The target is a bacterial protein annotated as a histone acetyltransferase Rv0428c-like SH3 domain-containing protein, and the sequence used here may be a single domain of it. The binder is a 125-residue nanobody (VHH).

Target sequence: MPPRQNAVAPGDVGKRVSFQYELPNGYVGEAVGILEAWDEPANTYLVRNRDGELVRVPALGVRYGKVIGR

Starting nanobody: QVQLVESGGGVVQTGDSLMLSCTVSGHISNIYGVGWFRQTPRKQREFVAAIEVEYHNRIYGNSVKGRFTVSRDNAKNMVYLRMNSLKPEDTAVYFCAVATRDFWDGDIIEAFDYWGQGTQVTVSS

Here is the predicted structure of the unmutated complex.
Amino acid sequence: MPPRQNAVAPGDVGKRVSFQYELPNGYVGEAVGILEAWDEPANTYLVRNRDGELVRVPALGVRYGKVIGR
Amino acid sequence: QVQLVESGGGVVQTGDSLMLSCTVSGHISNIYGVGWFRQTPRKQREFVAAIEVEYHNRIYGNSVKGRFTVSRDNAKNMVYLRMNSLKPEDTAVYFCAVATRDFWDGDIIEAFDYWGQGTQVTVSS
Repeated sequence: MPPRQNAVAPGDVGKRVSFQYELPNGYVGEAVGILEAWDEPANTYLVRNRDGELVRVPALGVRYGKVIGR
Repeated sequence: QVQLVESGGGVVQTGDSLMLSCTVSGHISNIYGVGWFRQTPRKQREFVAAIEVEYHNRIYGNSVKGRFTVSRDNAKNMVYLRMNSLKPEDTAVYFCAVATRDFWDGDIIEAFDYWGQGTQVTVSS
């Protein structure tokens, strides 16, 4: 498997980000949009996509994460 | 009473696209997500894709990642499965289902308590 690469940190709130992530049971998801918040107790990134939908990204499951715009 | 009604199945050729729809009607007090499973006669139901209701996460089975997209029309209580680049291996009865529990851990099928009757998709070589 390729190594996991996450360049996004909680301090990137407000920036446009792209995530590919894996759940604990191995299924995969993605999120692209504005990093709206970091939920520290849940260890998740909250991303608002272009349709206005909020997606939670488990930080421990991130396979690929990058800041794609400012 | 809860009803899940799938539509859009049919016979297509390898490489074709197809979109399935599911109408969810009735009251479910604990809806967590809506999704799609598929089954062939010789195998257990296989998870295909799901979308969470509150946090809109879209989750895919490994065999369909990159080819299938799940989406939801919140206003109409409809869920869609767009299937691109179809292969003979995608031939199955496709079921719409509603999850009433979190499905991030364990066997994902265990979170789903309501099921449709299924729609047949057949992909010819």

Numbering is sequential along each chain and follows no antibody scheme. All structures and binding effects described here are computed predictions, not laboratory measurements.

The site consists mostly of strands, around target Y21, L23, Y27 and V28 and from E53 to P58, with P24 and N25 in a loop. The starting nanobody lays CDR2 and nearby framework across the strands, while CDR3 meets the loop. Each candidate is made from the incumbent, the best design so far, and compared with it.

## Candidate 1: Y32F/N57F/I59M

Predicted binding after Y32F/N57F/I59M is weaker. In the incumbent, binder Y32 hydrogen-bonds to target R56, binder N57 hydrogen-bonds to target Y21 and the R56 backbone, and binder I59 rests against target Y21, L23 and Y27. The phenylalanines lack the polar groups for those bonds, and methionine is more flexible than isoleucine. Any of these could matter, but the candidate has no reliable pose to show which.

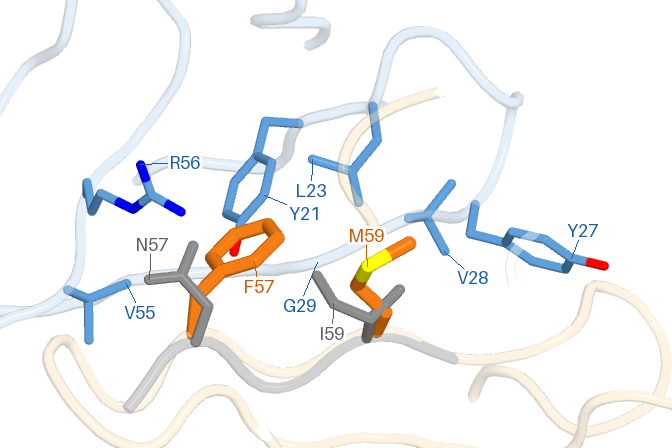
N57F and I59M laid onto the earlier pose, with old side chains gray, new ones orange, and target residues, including Y21, L23, Y27 and R56, blue. Only one of the repeated predictions is pictured each time, with dashes for its possible hydrogen bonds; a bond that most other predictions lack is treated as absent in the text.

## Candidate 2: E54D

Following E54D, the nanobody is expected to bind about as tightly as the incumbent. Binder E54, in CDR2, only grazes target L54, and the shorter aspartate keeps the charge without making a lasting contact. Little seems to depend on that touch, and the starting design stays.

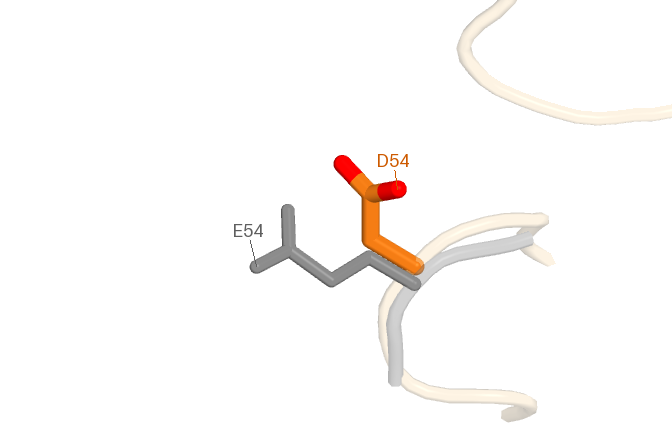
E54D, with no target residue near enough to be drawn.

## Candidate 3: G33A/G106Y/I109L

The G33A/G106Y/I109L substitutions reduce predicted affinity. Binder G33 in CDR1 and I109 in CDR3 have no persistent target contact, whereas the backbone of G106 hydrogen-bonds to target N25. Tyrosine may restrict a CDR3 shape that glycine allows, though the changes are not separated and the new complex cannot be modelled with confidence.

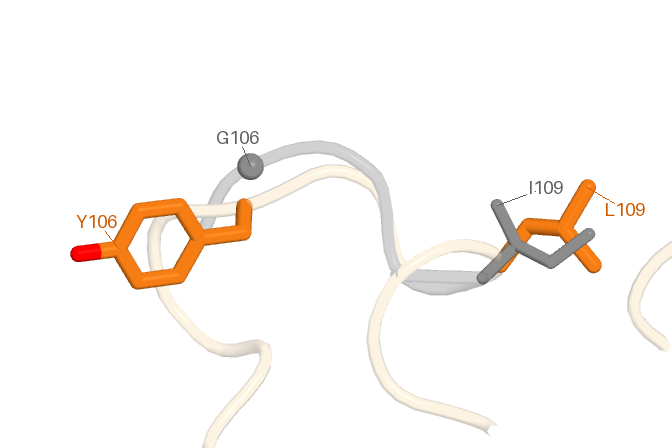
G106Y and I109L, with no target residue within drawing range.

## Candidate 4: W104D/I108L

Modelled binding after W104D/I108L is weaker. In CDR3, binder W104 lies against target L23, R56 and P58 while its backbone bonds to target N25, and binder I108 contacts target Y27. A small, charged aspartate cannot replace the broad indole surface. That is a likely cost, although the pose is uncertain and I108L may contribute.

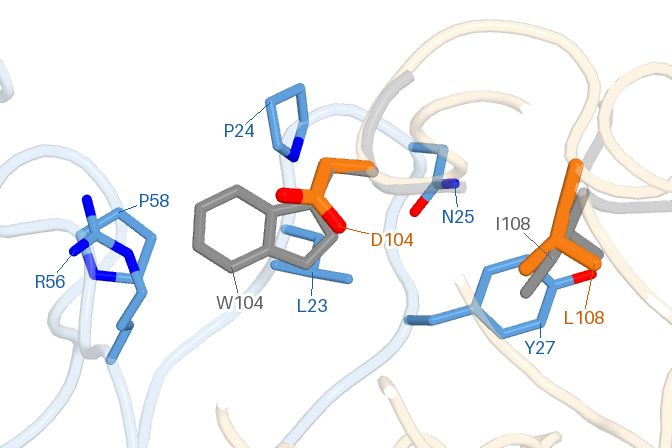
W104D and I108L beside target L23, P24, N25, Y27, R56 and P58.

## Candidate 5: N57I

Following N57I, the nanobody is predicted to bind less tightly. Binder N57 sits against target V55 and R56 while hydrogen-bonding to target Y21 and the R56 backbone. Isoleucine is similar in size but branched and nonpolar. No dependable pose emerges, and the probable reason is that those target groups lose their polar partner.

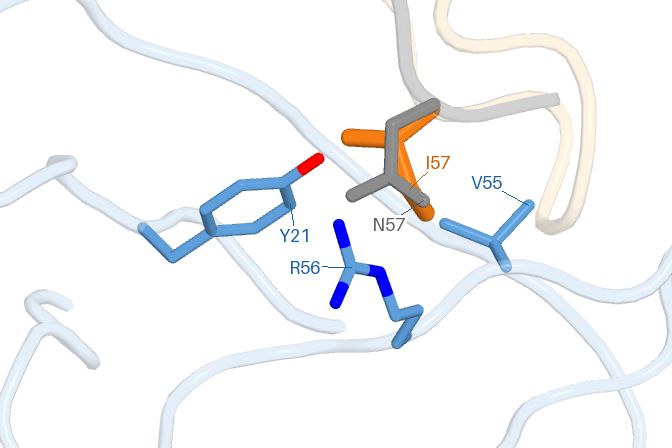
N57I laid onto the earlier pose, with target Y21, V55 and R56.

## Candidate 6: H56F/G106I/E110S

The H56F/G106I/E110S substitutions lower computed affinity. Binder H56 in CDR2 rests on target E53, an acid that may prefer histidine to a nonpolar ring. In CDR3, isoleucine replaces the glycine that bonds to target N25, while binder E110 has no stable contact to lose. With the new pose unresolved, the cause cannot be assigned, and the starting design remains the incumbent.

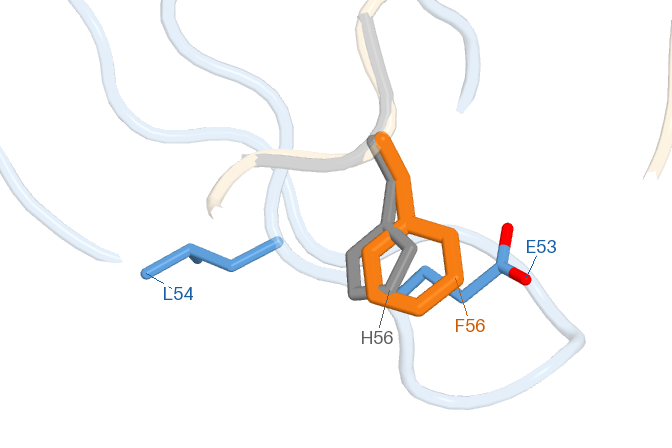
H56F beside target E53 and L54.

## Candidate 7: Y32R

Predicted binding after Y32R is stronger. This CDR1 change gives up a hydrogen bond to target R56 and puts a like charge near it. The backbone bond from binder G106 to target N25 also disappears. These contacts do not explain the gain, but Y32R is carried forward.

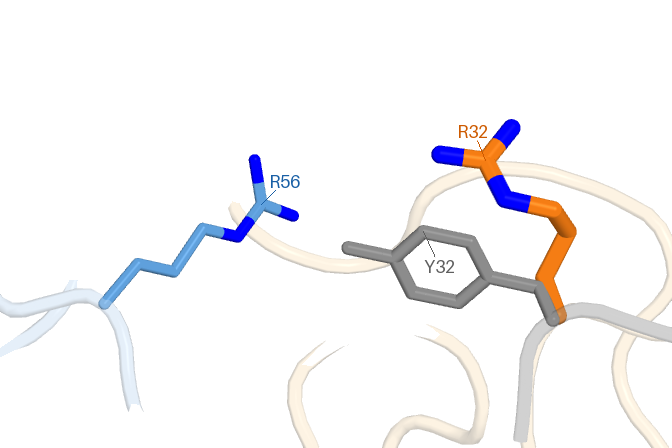
Y32R beside target R56.

## Candidate 8: Y55N/R58S

Following Y55N/R58S, the nanobody is expected to bind far less tightly. In the incumbent's CDR2, Y55 covers target L46, L54 and R56, and binder R58 forms a salt bridge with target E53. The smaller, neutral replacements plausibly sacrifice both packing and charge pairing. The candidate cannot be placed reliably, and each change's share is unknown.

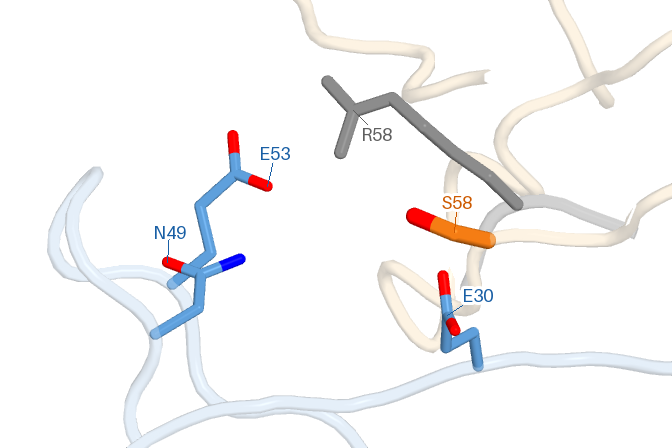
R58S with target E30, N49 and E53.

## Candidate 9: R32Y/V53L/E54R

The R32Y/V53L/E54R substitutions enhance predicted affinity. Restoring binder Y32 removes the like charge near target R56 and recovers the hydrogen bond. Binder positions 53 and 54 in CDR2 make no lasting target contact before or after.

This candidate differs from the start only by V53L/E54R, yet it surpasses a design that already outranks the start. The pair therefore appears helpful, perhaps through loop shape or overall charge, though neither change can be credited alone. It becomes the incumbent.

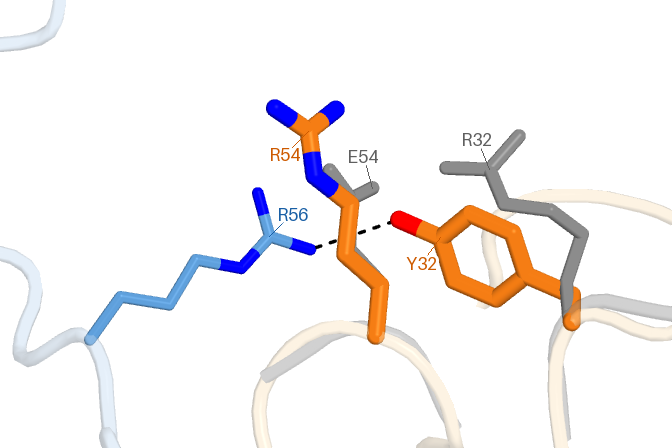
R32Y and E54R, with target R56.

## Candidate 10: Y32H/G33A

Computed binding after Y32H/G33A is stronger. Neither new CDR1 residue holds a target contact, and target R56 loses both its hydrogen bond from binder Y32 and its salt bridge with binder E52. The contacts leave the gain unexplained, and an effect on loop conformation is only a possibility. Both changes join V53L/E54R in the incumbent.

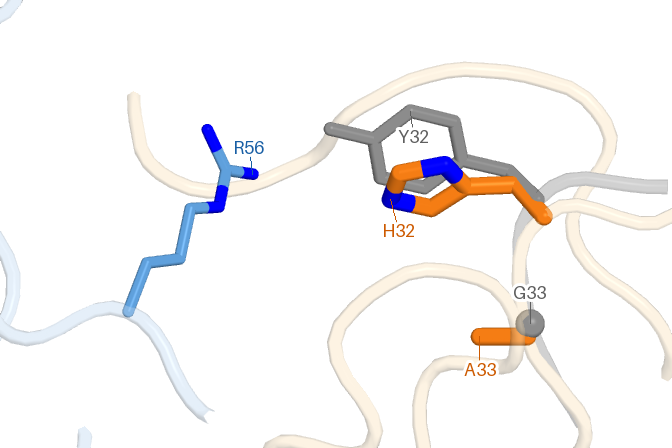
Y32H and G33A, with target R56.

## Candidate 11: E52L/H56Y/F103I

Following E52L/H56Y/F103I, the nanobody is predicted to bind far less tightly. Locally, little differs. Binder position 52 trades a glancing contact with target R56 for one with L23, binder Y56 still meets target E53, and binder I103 keeps the backbone bond to target N25.

Elsewhere the interface shifts. Binder Y55 leaves target L54, binder I59 exchanges target Y21 for V28, and binder N62 loses its bond to the target G26 backbone. Binder W104 gains contact with target P24, but binder K65 approaches the like-charged target R63. This rearrangement may account for the loss, without singling out a change.

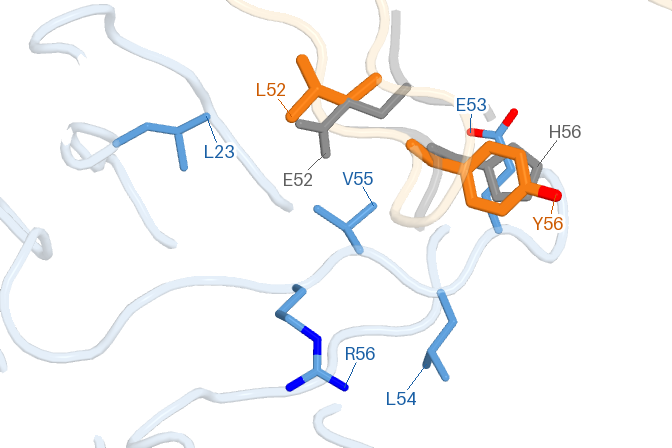
H56Y and E52L with target L23, E53, L54, V55 and R56.

## Candidate 12: Y55R/F103Y/G106A

The Y55R/F103Y/G106A substitutions sharply reduce modelled affinity. Binder Y55 lies against target L54 and R56, so arginine there could bring like charges together. Binder F103 and G106 both reach target N25 through their backbones, which altered side chains might displace. No trustworthy pose is available to distinguish these explanations.

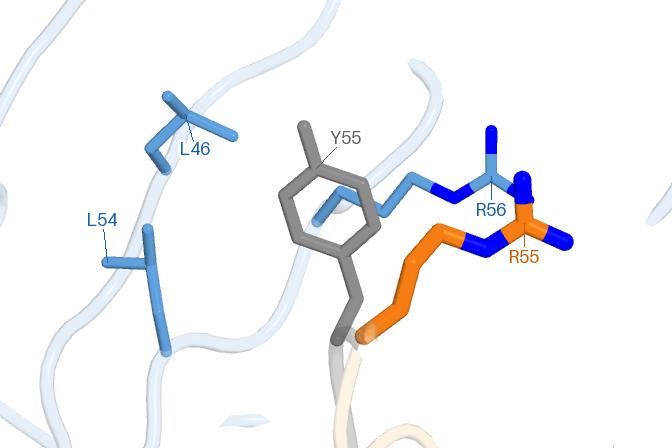
Y55R laid onto the earlier pose, with target L46, L54 and R56.

## Candidate 13: G106S

Predicted binding after G106S is much weaker. Serine keeps the backbone bond to target N25, but nearby binder W104 loses a backbone bond to that same residue. Binder E52 regains its salt bridge with target R56 and binder Y55 reaches target L46, evidently without compensating. Even a small side chain here seems to disturb CDR3, consistent with the losses in candidates carrying tyrosine, isoleucine or alanine at this position.

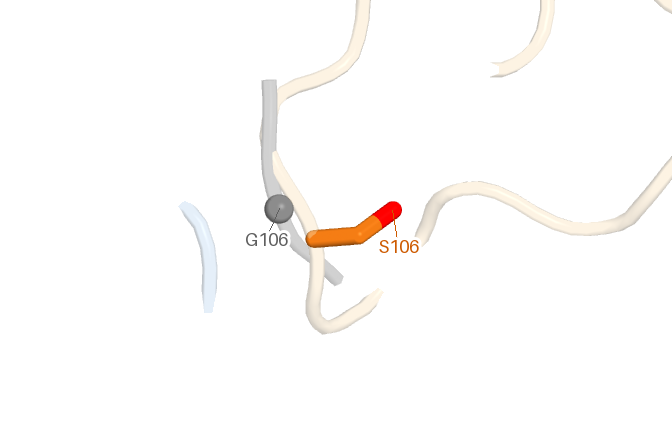
G106S, with no target residue close enough to appear.

## Candidate 14: R54S/N57Y/W104Y

Following R54S/N57Y/W104Y, the nanobody is expected to bind much less tightly. Binder R54 has no stable target contact. Tyrosine at 57 replaces the compact amide that bonds to target Y21 and the R56 backbone, and tyrosine at 104 offers less surface to target L23, R56 and P58. Either could hurt, but the pose is uncertain and R54S cannot be excluded.

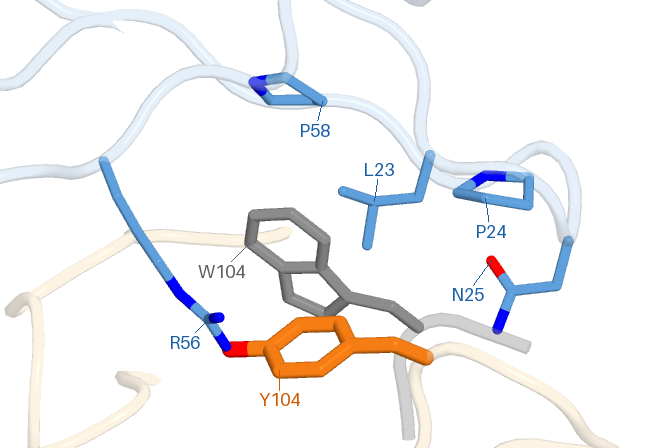
W104Y laid onto the earlier pose, with target L23, P24, N25, R56 and P58.

## Candidate 15: N57W

The N57W substitution greatly reduces predicted affinity. Tryptophan is probably too bulky to sit against target V55 and reproduce asparagine's bonds to target Y21 and the R56 backbone, and no reliable pose results. Together with the isoleucine, phenylalanine and tyrosine candidates, this suggests that the position needs a small polar group.

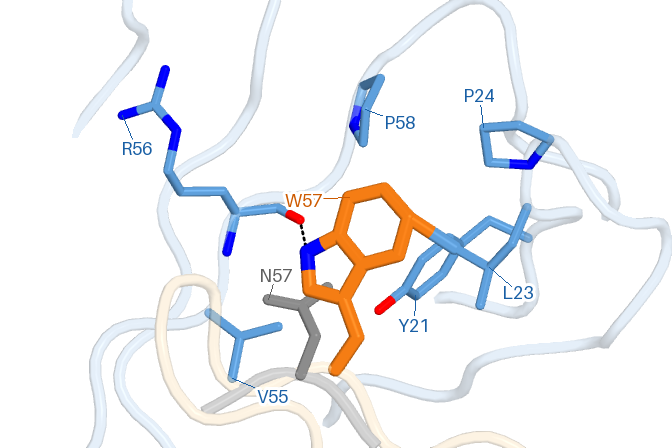
N57W among target Y21, L23, P24, V55, R56 and P58.

## Candidate 16: F103N

Modelled binding after F103N is far weaker. Binder F103 bonds to target N25 through its backbone, which asparagine could also do, so that contact does not explain the loss or the lack of a settled pose. The phenyl ring may support the shape of CDR3. The isoleucine and tyrosine candidates also fare badly, although both carry other changes.

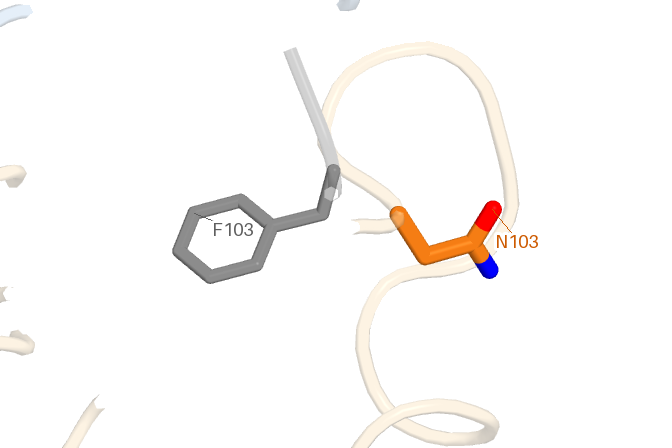
F103N, with no target residue near enough to show.

## The resulting design

The best design is candidate 10, which carries Y32H/G33A/V53L/E54R relative to the start. Its predicted binding is far better than the starting nanobody's, and its interface is modelled with confidence.

Final nanobody: QVQLVESGGGVVQTGDSLMLSCTVSGHISNIHAVGWFRQTPRKQREFVAAIELRYHNRIYGNSVKGRFTVSRDNAKNMVYLRMNSLKPEDTAVYFCAVATRDFWDGDIIEAFDYWGQGTQVTVSS

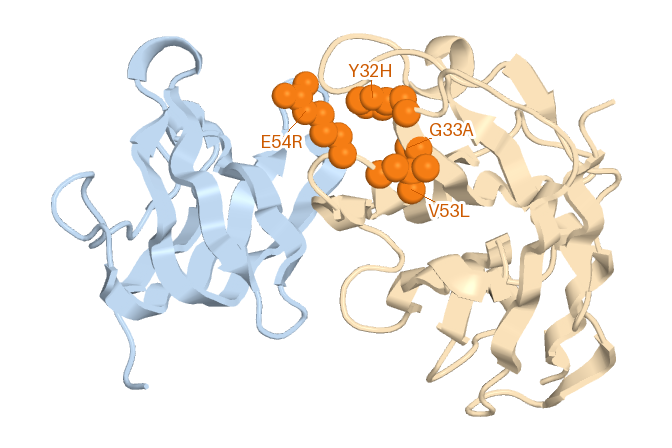
The final complex, with the target pale blue, the binder pale orange and side chains that differ from the start as orange spheres.

## What this target wants

In CDR2, the predictions favor a compact amide at binder N57, bonding to target Y21 and the R56 backbone. Combined changes give less direct support for aromatic Y55 against target L54 and R56, binder H56 and positively charged R58 beside target E53, and hydrophobic binder I59 against target Y21, L23 and Y27.

In CDR3, they favor phenylalanine at 103, a broad tryptophan ring at 104 and glycine at 106, all presenting their backbones to target N25. The case for W104 also rests on combined changes. Several final contacts remain untested, including the backbone pairing of binder Y60 with target V28 and the salt bridges from binder D102 to target R56 and binder K65 to target E30.

The predictions argue against bulky or nonpolar residues at binder 57, added side chains at 106, and replacing F103 simply because its hydrogen bond comes from the backbone. The computed gains arise at binder positions 32, 33, 53 and 54, none of which ends with a steady target contact. The favored approach is to preserve the contacting core of CDR2 and CDR3 and vary the residues beside it.